The target was acyl carrier protein from Actinomycetes: MSSTYDRLVTLLAEGFGIEPEEVQPETTFADLDLDSLALVELTLAAQEEFGISLGDEDLHATNSMAQTVDVLESKTVAL

The starting binder was a nanobody, numbered sequentially rather than by an antibody scheme: EVQLVESGGGLVQPGGSLTLSCAASGFTVGDYTSAWYRQAPGKKRELVAGIGRYGSLDYMDSVKGRFTISRDNAKNSVYLQMNSLRAEDTAVYYCATLIDVEVGGRPRNKKLWGQGTLVTVSS

The predicted pose of the binder on its target:
Amino acid sequence: MSSTYDRLVTLLAEGFGIEPEEVQPETTFADLDLDSLALVELTLAAQEEFGISLGDEDLHATNSMAQTVDVLESKTVAL
Amino acid sequence: EVQLVESGGGLVQPGGSLTLSCAASGFTVGDYTSAWYRQAPGKKRELVAGIGRYGSLDYMDSVKGRFTISRDNAKNSVYLQMNSLRAEDTAVYYCATLIDVEVGGRPRNKKLWGQGTLVTVSS
């Protein structure tokens, strides 16, 4: 797995009680029962972990982990 | 040793086309997020187009519909097809790939840069 993917899974485990075994590249935030408040909190955690800026719609309930990795890495390459 | 090498730059008239190539060695480029940047004299390097490790595509607004980023895993290369070129597209174009590394035993990302290829769009 990519380092970005592994770091995302760690954020979900440490901050949201989601076990790594619940997460696959095709898993969405909605599949994990993360509501809009949880996504705001995750967005703030991801900004800190990855050192990037994220907007309101960058982490969306219908995004898969794979799509989210691509979003995080697109912001990282923009730096 | 890992390396990216750009090629395909040159002088072209406005409205023309060029294909830039970015050949990777020492790693499989298709496993990683790659991007093209450009830097015109006196300006900051800017992101032109990106291709995510899971296949997402991203373009700066001024190149949408004119430029296409792609990847050919058999050739271990990333491409930028540039059509309808304009004078403001004149720049040194750089390929970068976001590779995985460990820093102090922790997973991190690192941008690996090529050396650049010059594109000049001029009458």

All structures and effects described were computed, not measured, and may not reflect real binding.

## Mutant 1

With tyrosine in place of Asp100 in CDR3, the binder was predicted to bind far less readily. Both side chains lay against target Ser2 and Ser3. Tyrosine exchanged the aspartate's hydrogen bonds to Ser3 for bonds to target Thr4 and Glu73, and binder Arg53 gained one to target Ser2. In this setting, the new bonds apparently did not make up for the old.

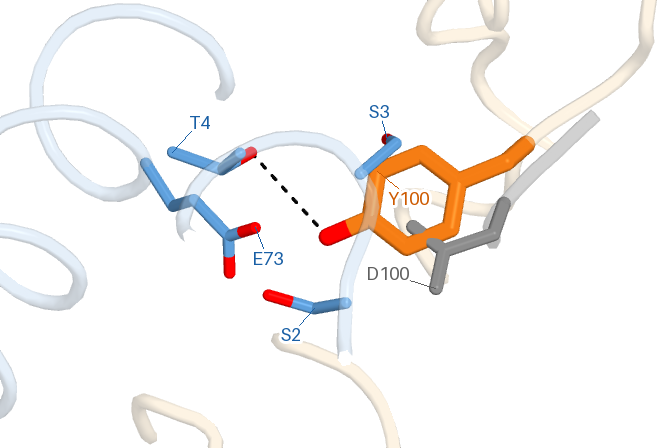
Tyrosine (new, orange) in place of Asp100 (old, gray), with target Ser2, Ser3, Thr4 and Glu73 (blue). Here and below, any dashes link polar atoms that lie close in one sampled model; the text counts only contacts that most of the models share.

## Mutant 2

Glycine in place of Arg108 in CDR3 shifted predicted binding favorably and entered the baseline. The arginine had pressed against target Arg7, bringing two positive charges together. Glycine kept the backbone hydrogen bond to target Ser3, and binder Pro107 now met Arg7. Relief of repulsion probably outweighed the hydrogen bonds to Ser3 lost by binder Asp100 and Asn109.

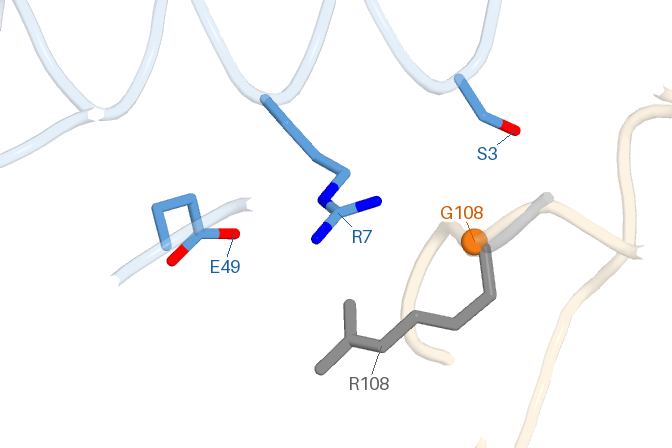
Glycine in place of Arg108, with target Ser3, Arg7 and Glu49.

## Mutant 3

If tyrosine was put in place of Asp100 in this new baseline, binding was expected to be far poorer. The swap removed a negative charge near target Glu73, but also the hydrogen bond to the target's Ser3 backbone and contact with Ser2. Binder Arg53 lost its salt bridge to Glu73, and binder Pro107 its packing against Ser3.

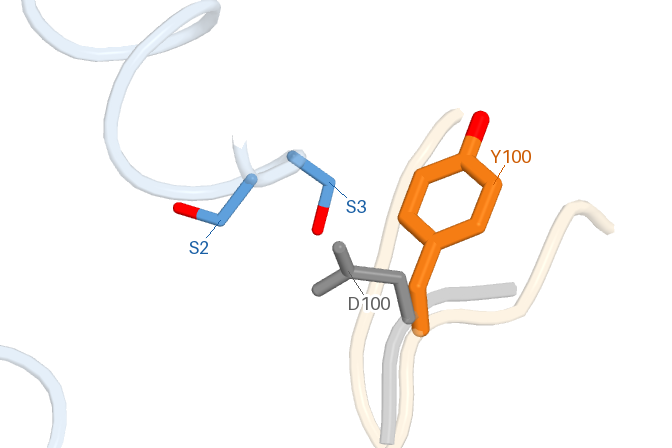
Tyrosine in place of Asp100, with target Ser2 and Ser3.

## Mutant 4

Given leucine in place of Lys111 in CDR3, the binder was predicted to bind more readily, and the swap was kept. Lysine had rested on target Val77 and hydrogen-bonded to the backbones of Val77 and Leu79, whereas leucine only grazed Val77. The contacts did not explain the gain.

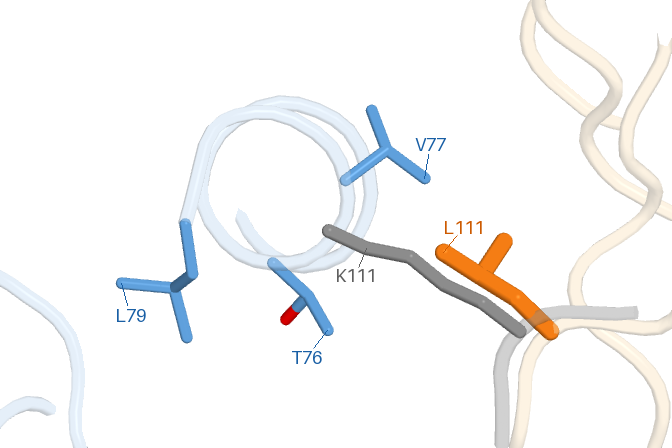
Leucine in place of Lys111, with target Thr76, Val77 and Leu79.

## Mutant 5

Arginine, lysine and isoleucine in place of Gly52, Arg53 and Tyr54, when introduced into the baseline's CDR2, shifted predicted binding very unfavorably. Gly52 had lain near target Asp70, Arg53 had paired with target Glu73, and Tyr54 had covered Ala66, Val69 and Asp70 on the same helix. The mutant could not be placed reliably on the target, so its contacts were unknown and no single swap could be blamed.

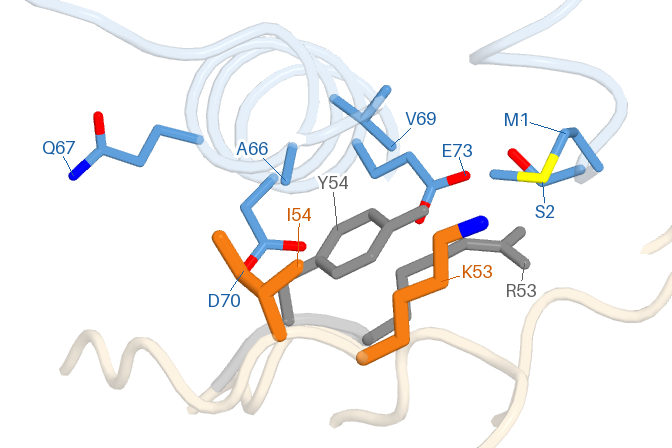
Lysine and isoleucine in place of Arg53 and Tyr54, laid onto the earlier pose, with target Ala66, Val69, Asp70 and Glu73.

## Mutant 6

If arginines stood in place of Asp58 and Pro107, and isoleucine in place of Gly108, binding was expected to be poorer. In CDR2, Arg58 turned a faint contact with target Ser74 into a hydrogen bond. Binder Arg107 gave up proline's packing against target Arg7 but bonded to the Met1 backbone and formed a salt bridge with Asp6. Binder Ile108 lost the backbone bond to target Ser3. Added polar contacts were thus not enough, perhaps because proline and glycine had helped shape the loop.

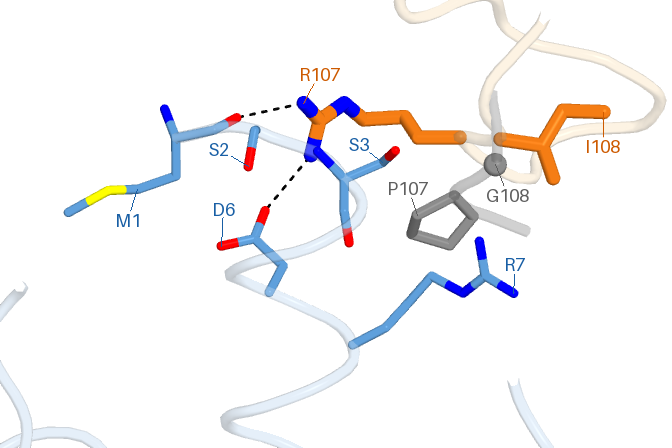
Arginine and isoleucine in place of Pro107 and Gly108, with target Met1, Ser3, Asp6 and Arg7.

## Mutant 7

With lysines in place of Thr33 and Gly108, and phenylalanine in place of Tyr54, the binder was predicted to bind far less readily. In CDR1, Lys33 lay along target Glu73, Ser74 and Val77 but lacked threonine's hydrogen bond to Glu73. Phenylalanine kept the tyrosine's contacts. Binder Lys108 lost the backbone bond to target Ser3 and restored a positive charge beside target Arg7, a plausible cost that was not tested alone.

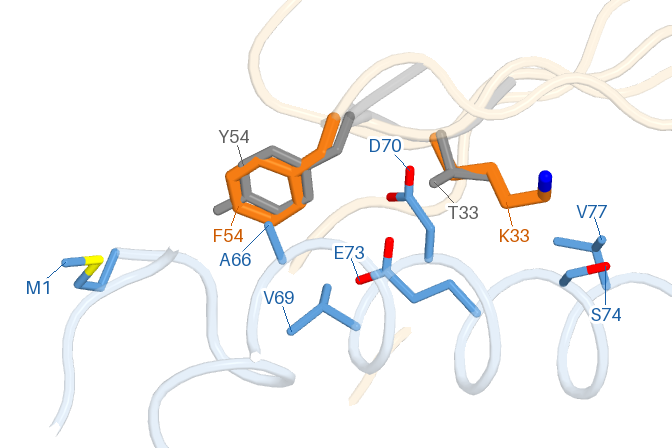
Phenylalanine and lysine in place of Tyr54 and Thr33, with target Ala66, Val69, Asp70, Glu73, Ser74 and Val77.

## Mutant 8

Serine in place of the baseline's Asp100 shifted modelled binding very unfavorably. It preserved the hydrogen bond to the target's Ser3 backbone but no longer packed against Ser2 or Ser3, and binder Pro107 also came away from Ser3. This suggested that the position needed enough bulk to meet the target's N-terminal loop.

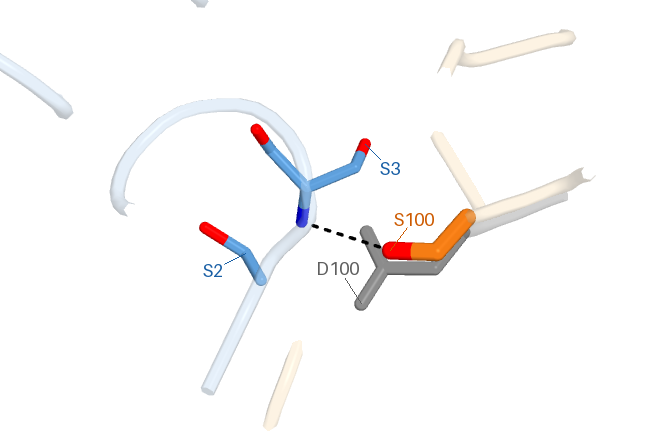
Serine in place of Asp100, with target Ser2 and Ser3.

## Mutant 9

If arginine, asparagine and tryptophan were put in place of Thr33, Leu98 and Pro107, far poorer binding was expected. Binder Arg33 touched target Glu73 and Ser74 without threonine's hydrogen bond. In CDR3, polar Asn98 gave up leucine's packing across target Glu73, Thr76 and Val77, and Trp107 merely brushed target Ser3. Framework residues Tyr37 and Leu47 lost their contacts with target Val77 and Ala78, suggesting a looser hold on this end of the helix.

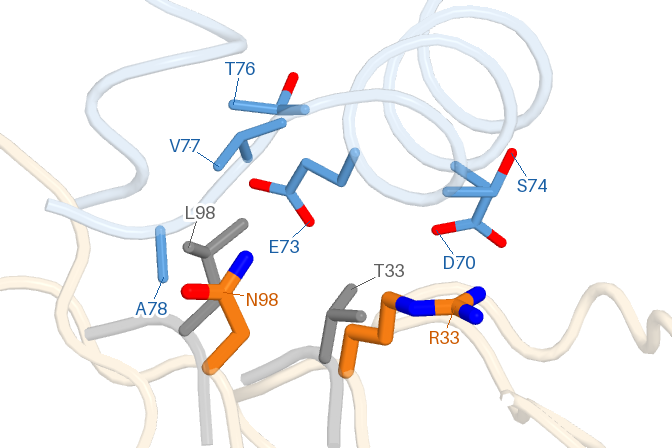
Arginine and asparagine in place of Thr33 and Leu98, with target Glu73, Ser74, Thr76 and Val77.

## Mutant 10

Carrying serine, methionine and glutamine in place of Asp58, Leu98 and Pro107, the binder was predicted to bind far less readily. Serine lost a marginal contact with target Ser74, methionine met the same residues as leucine, and glutamine kept packing against target Ser3 but not Arg7. These modest changes did not account for so large a loss, although the more flexible replacements may have contributed.

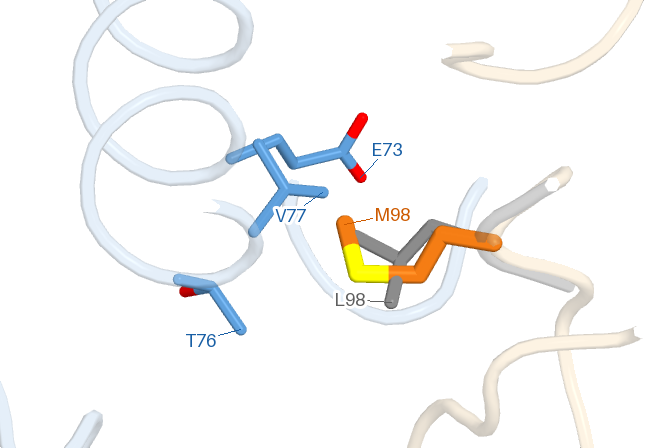
Methionine in place of Leu98, with target Glu73, Thr76 and Val77.

## Mutant 11

Arginine in place of Gly55 in CDR2 left predicted binding about where it was, and the baseline stood. Both residues hydrogen-bonded to target Asp70 through the backbone, and the long side chain added no contact.

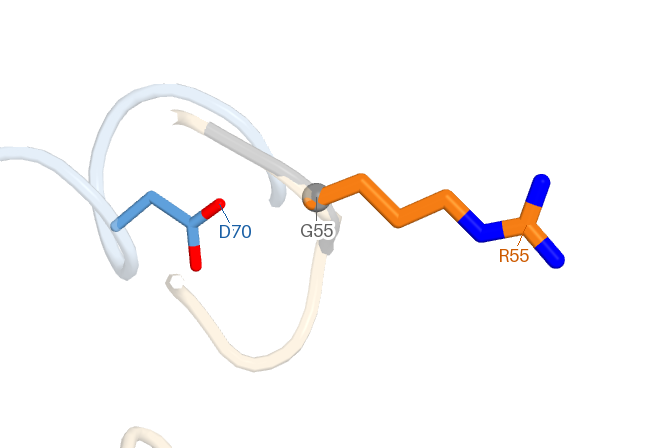
Arginine in place of Gly55, with target Asp70.

## Mutant 12

If phenylalanine was put in place of Asn109 in CDR3, binding was expected to be far poorer. A hydrogen bond to target Thr4 gave way to packing against target Thr76. Binder Arg53 and Asp100 lost packing against the target's N-terminal loop, so the bulky ring may have unsettled its neighbors.

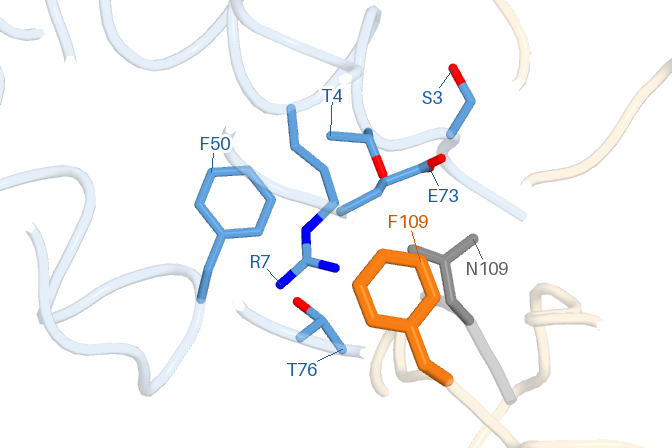
Phenylalanine in place of Asn109, with target Ser3, Thr4, Arg7 and Thr76.

## Mutant 13

With threonine in place of Asp58, the binder was predicted to bind much as before, and the swap was not kept. Either residue only skimmed target Ser74, consistent with a peripheral position.

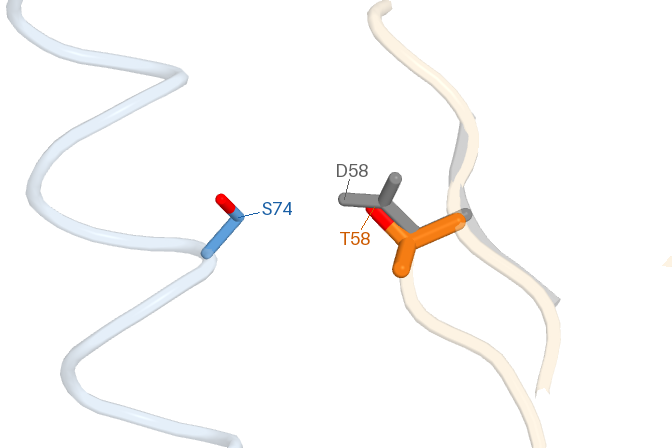
Threonine in place of Asp58, with target Ser74.

## Mutant 14

Serine in place of the baseline's Gly52 shifted computed binding unfavorably. Glycine had scarcely reached target Asp70, whereas serine packed against it and formed a hydrogen bond. However, binder Gly55 and Ser56 lost their backbone bonds to Asp70, and binder Arg53 left target Val69. The hydroxyl probably competed with the loop backbone for the carboxylate.

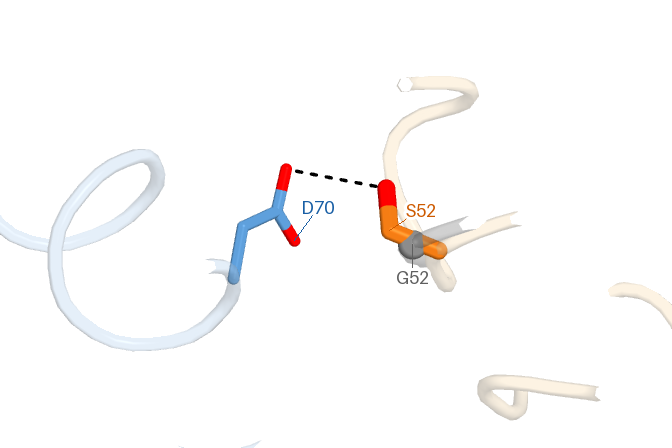
Serine in place of Gly52, with target Asp70.

## Mutant 15

If tyrosines stood in place of Thr33 and Asp100, and threonine in place of Asn109, binding was expected to be better. All three swaps entered the baseline. Binder Tyr33 traded a hydrogen bond to target Glu73 for broader packing across Glu73, Ser74 and Val77. Binder Tyr100 lost the bond to the target's Ser3 backbone but covered Ser2, Ser3 and Thr4 and hydrogen-bonded to Glu73. Binder Thr109 gave up the bond to target Thr4 and made only light contacts. Elsewhere, binder Glu102 reached target Met1, while binder Arg53 lost its salt bridge and packing.

Tyrosine at position 100 had twice fared badly alone, so its effect appeared to depend on its surroundings. The shorter Thr109 may have made room for it, but no swap could be credited individually.

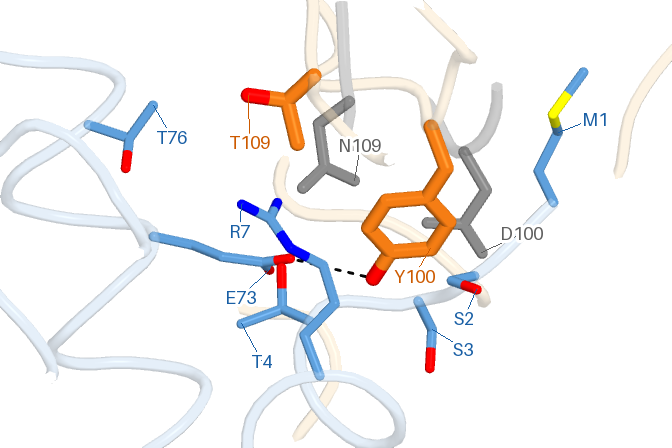
Tyrosine and threonine in place of Asp100 and Asn109, with target Ser2, Ser3, Thr4, Arg7, Glu73 and Thr76.

## Mutant 16

Given alanine in place of Gly52, the binder was predicted to bind about as before, and glycine was retained. Alanine sat more closely against target Asp70. Binder Asp58 gained a hydrogen bond to target Ser74, and binder Arg106 a salt bridge to target Glu49. These gains were perhaps offset as binder Leu47 left target Ala78 and binder Arg53 lost its backbone bond to Asp70.

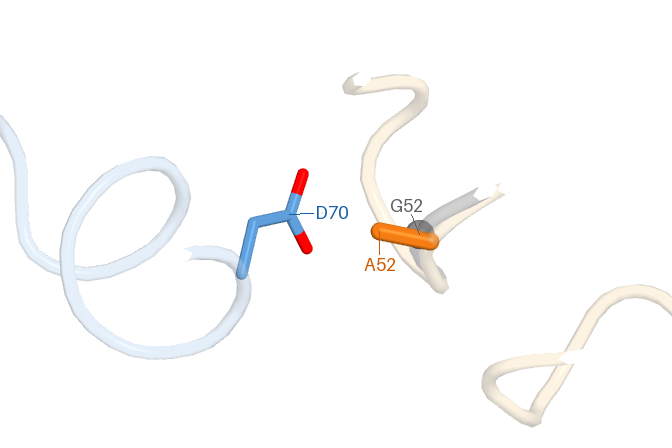
Alanine in place of Gly52, with target Asp70.

## The final design and the target's preferences

Mutant 15 was the best design, differing from the start by Tyr33, Tyr100, Gly108, Thr109 and Leu111. Its predicted binding was far better than the starting binder's, and its interface was modelled with confidence.

Its sequence was: EVQLVESGGGLVQPGGSLTLSCAASGFTVGDYYSAWYRQAPGKKRELVAGIGRYGSLDYMDSVKGRFTISRDNAKNSVYLQMNSLRAEDTAVYYCATLIYVEVGGRPGTKLLWGQGTLVTVSS

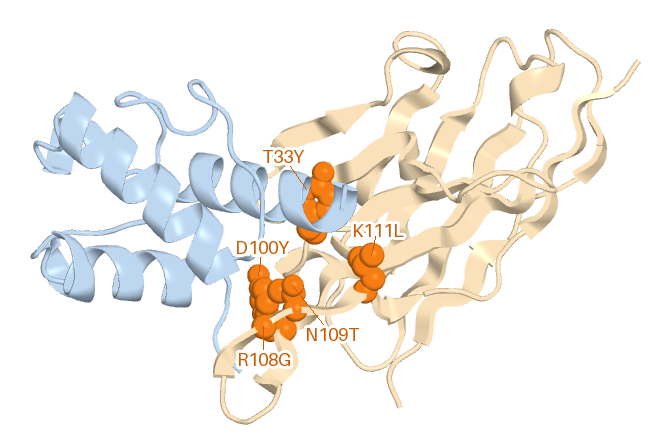
The final complex, with the target pale blue, the binder pale orange and side chains differing from the start as orange spheres.

The predictions favored a binder that held both the target's C-terminal helix and its N-terminal loop. Binder residues 53 to 56 surrounded target Asp70 with backbone hydrogen bonds, with glycine or alanine preferred at position 52 and an aromatic ring at 54 lying against the helix. Farther along, aromatic Tyr33 and hydrophobic Leu98 covered the target surface from Glu73 to Val77, supported by framework Tyr37 and Leu47. At the N-terminal loop, binder position 100 favored aspartate over serine or a lone tyrosine, while tyrosine did well together with Tyr33 and Thr109. Proline and glycine suited binder positions 107 and 108, and leucine was preferred to lysine at 111.

The predictions argued against a positive charge at binder position 108 beside target Arg7, a bulky ring at 109, and a hydroxyl at 52 that gained a hydrogen bond at the expense of the loop's existing ones.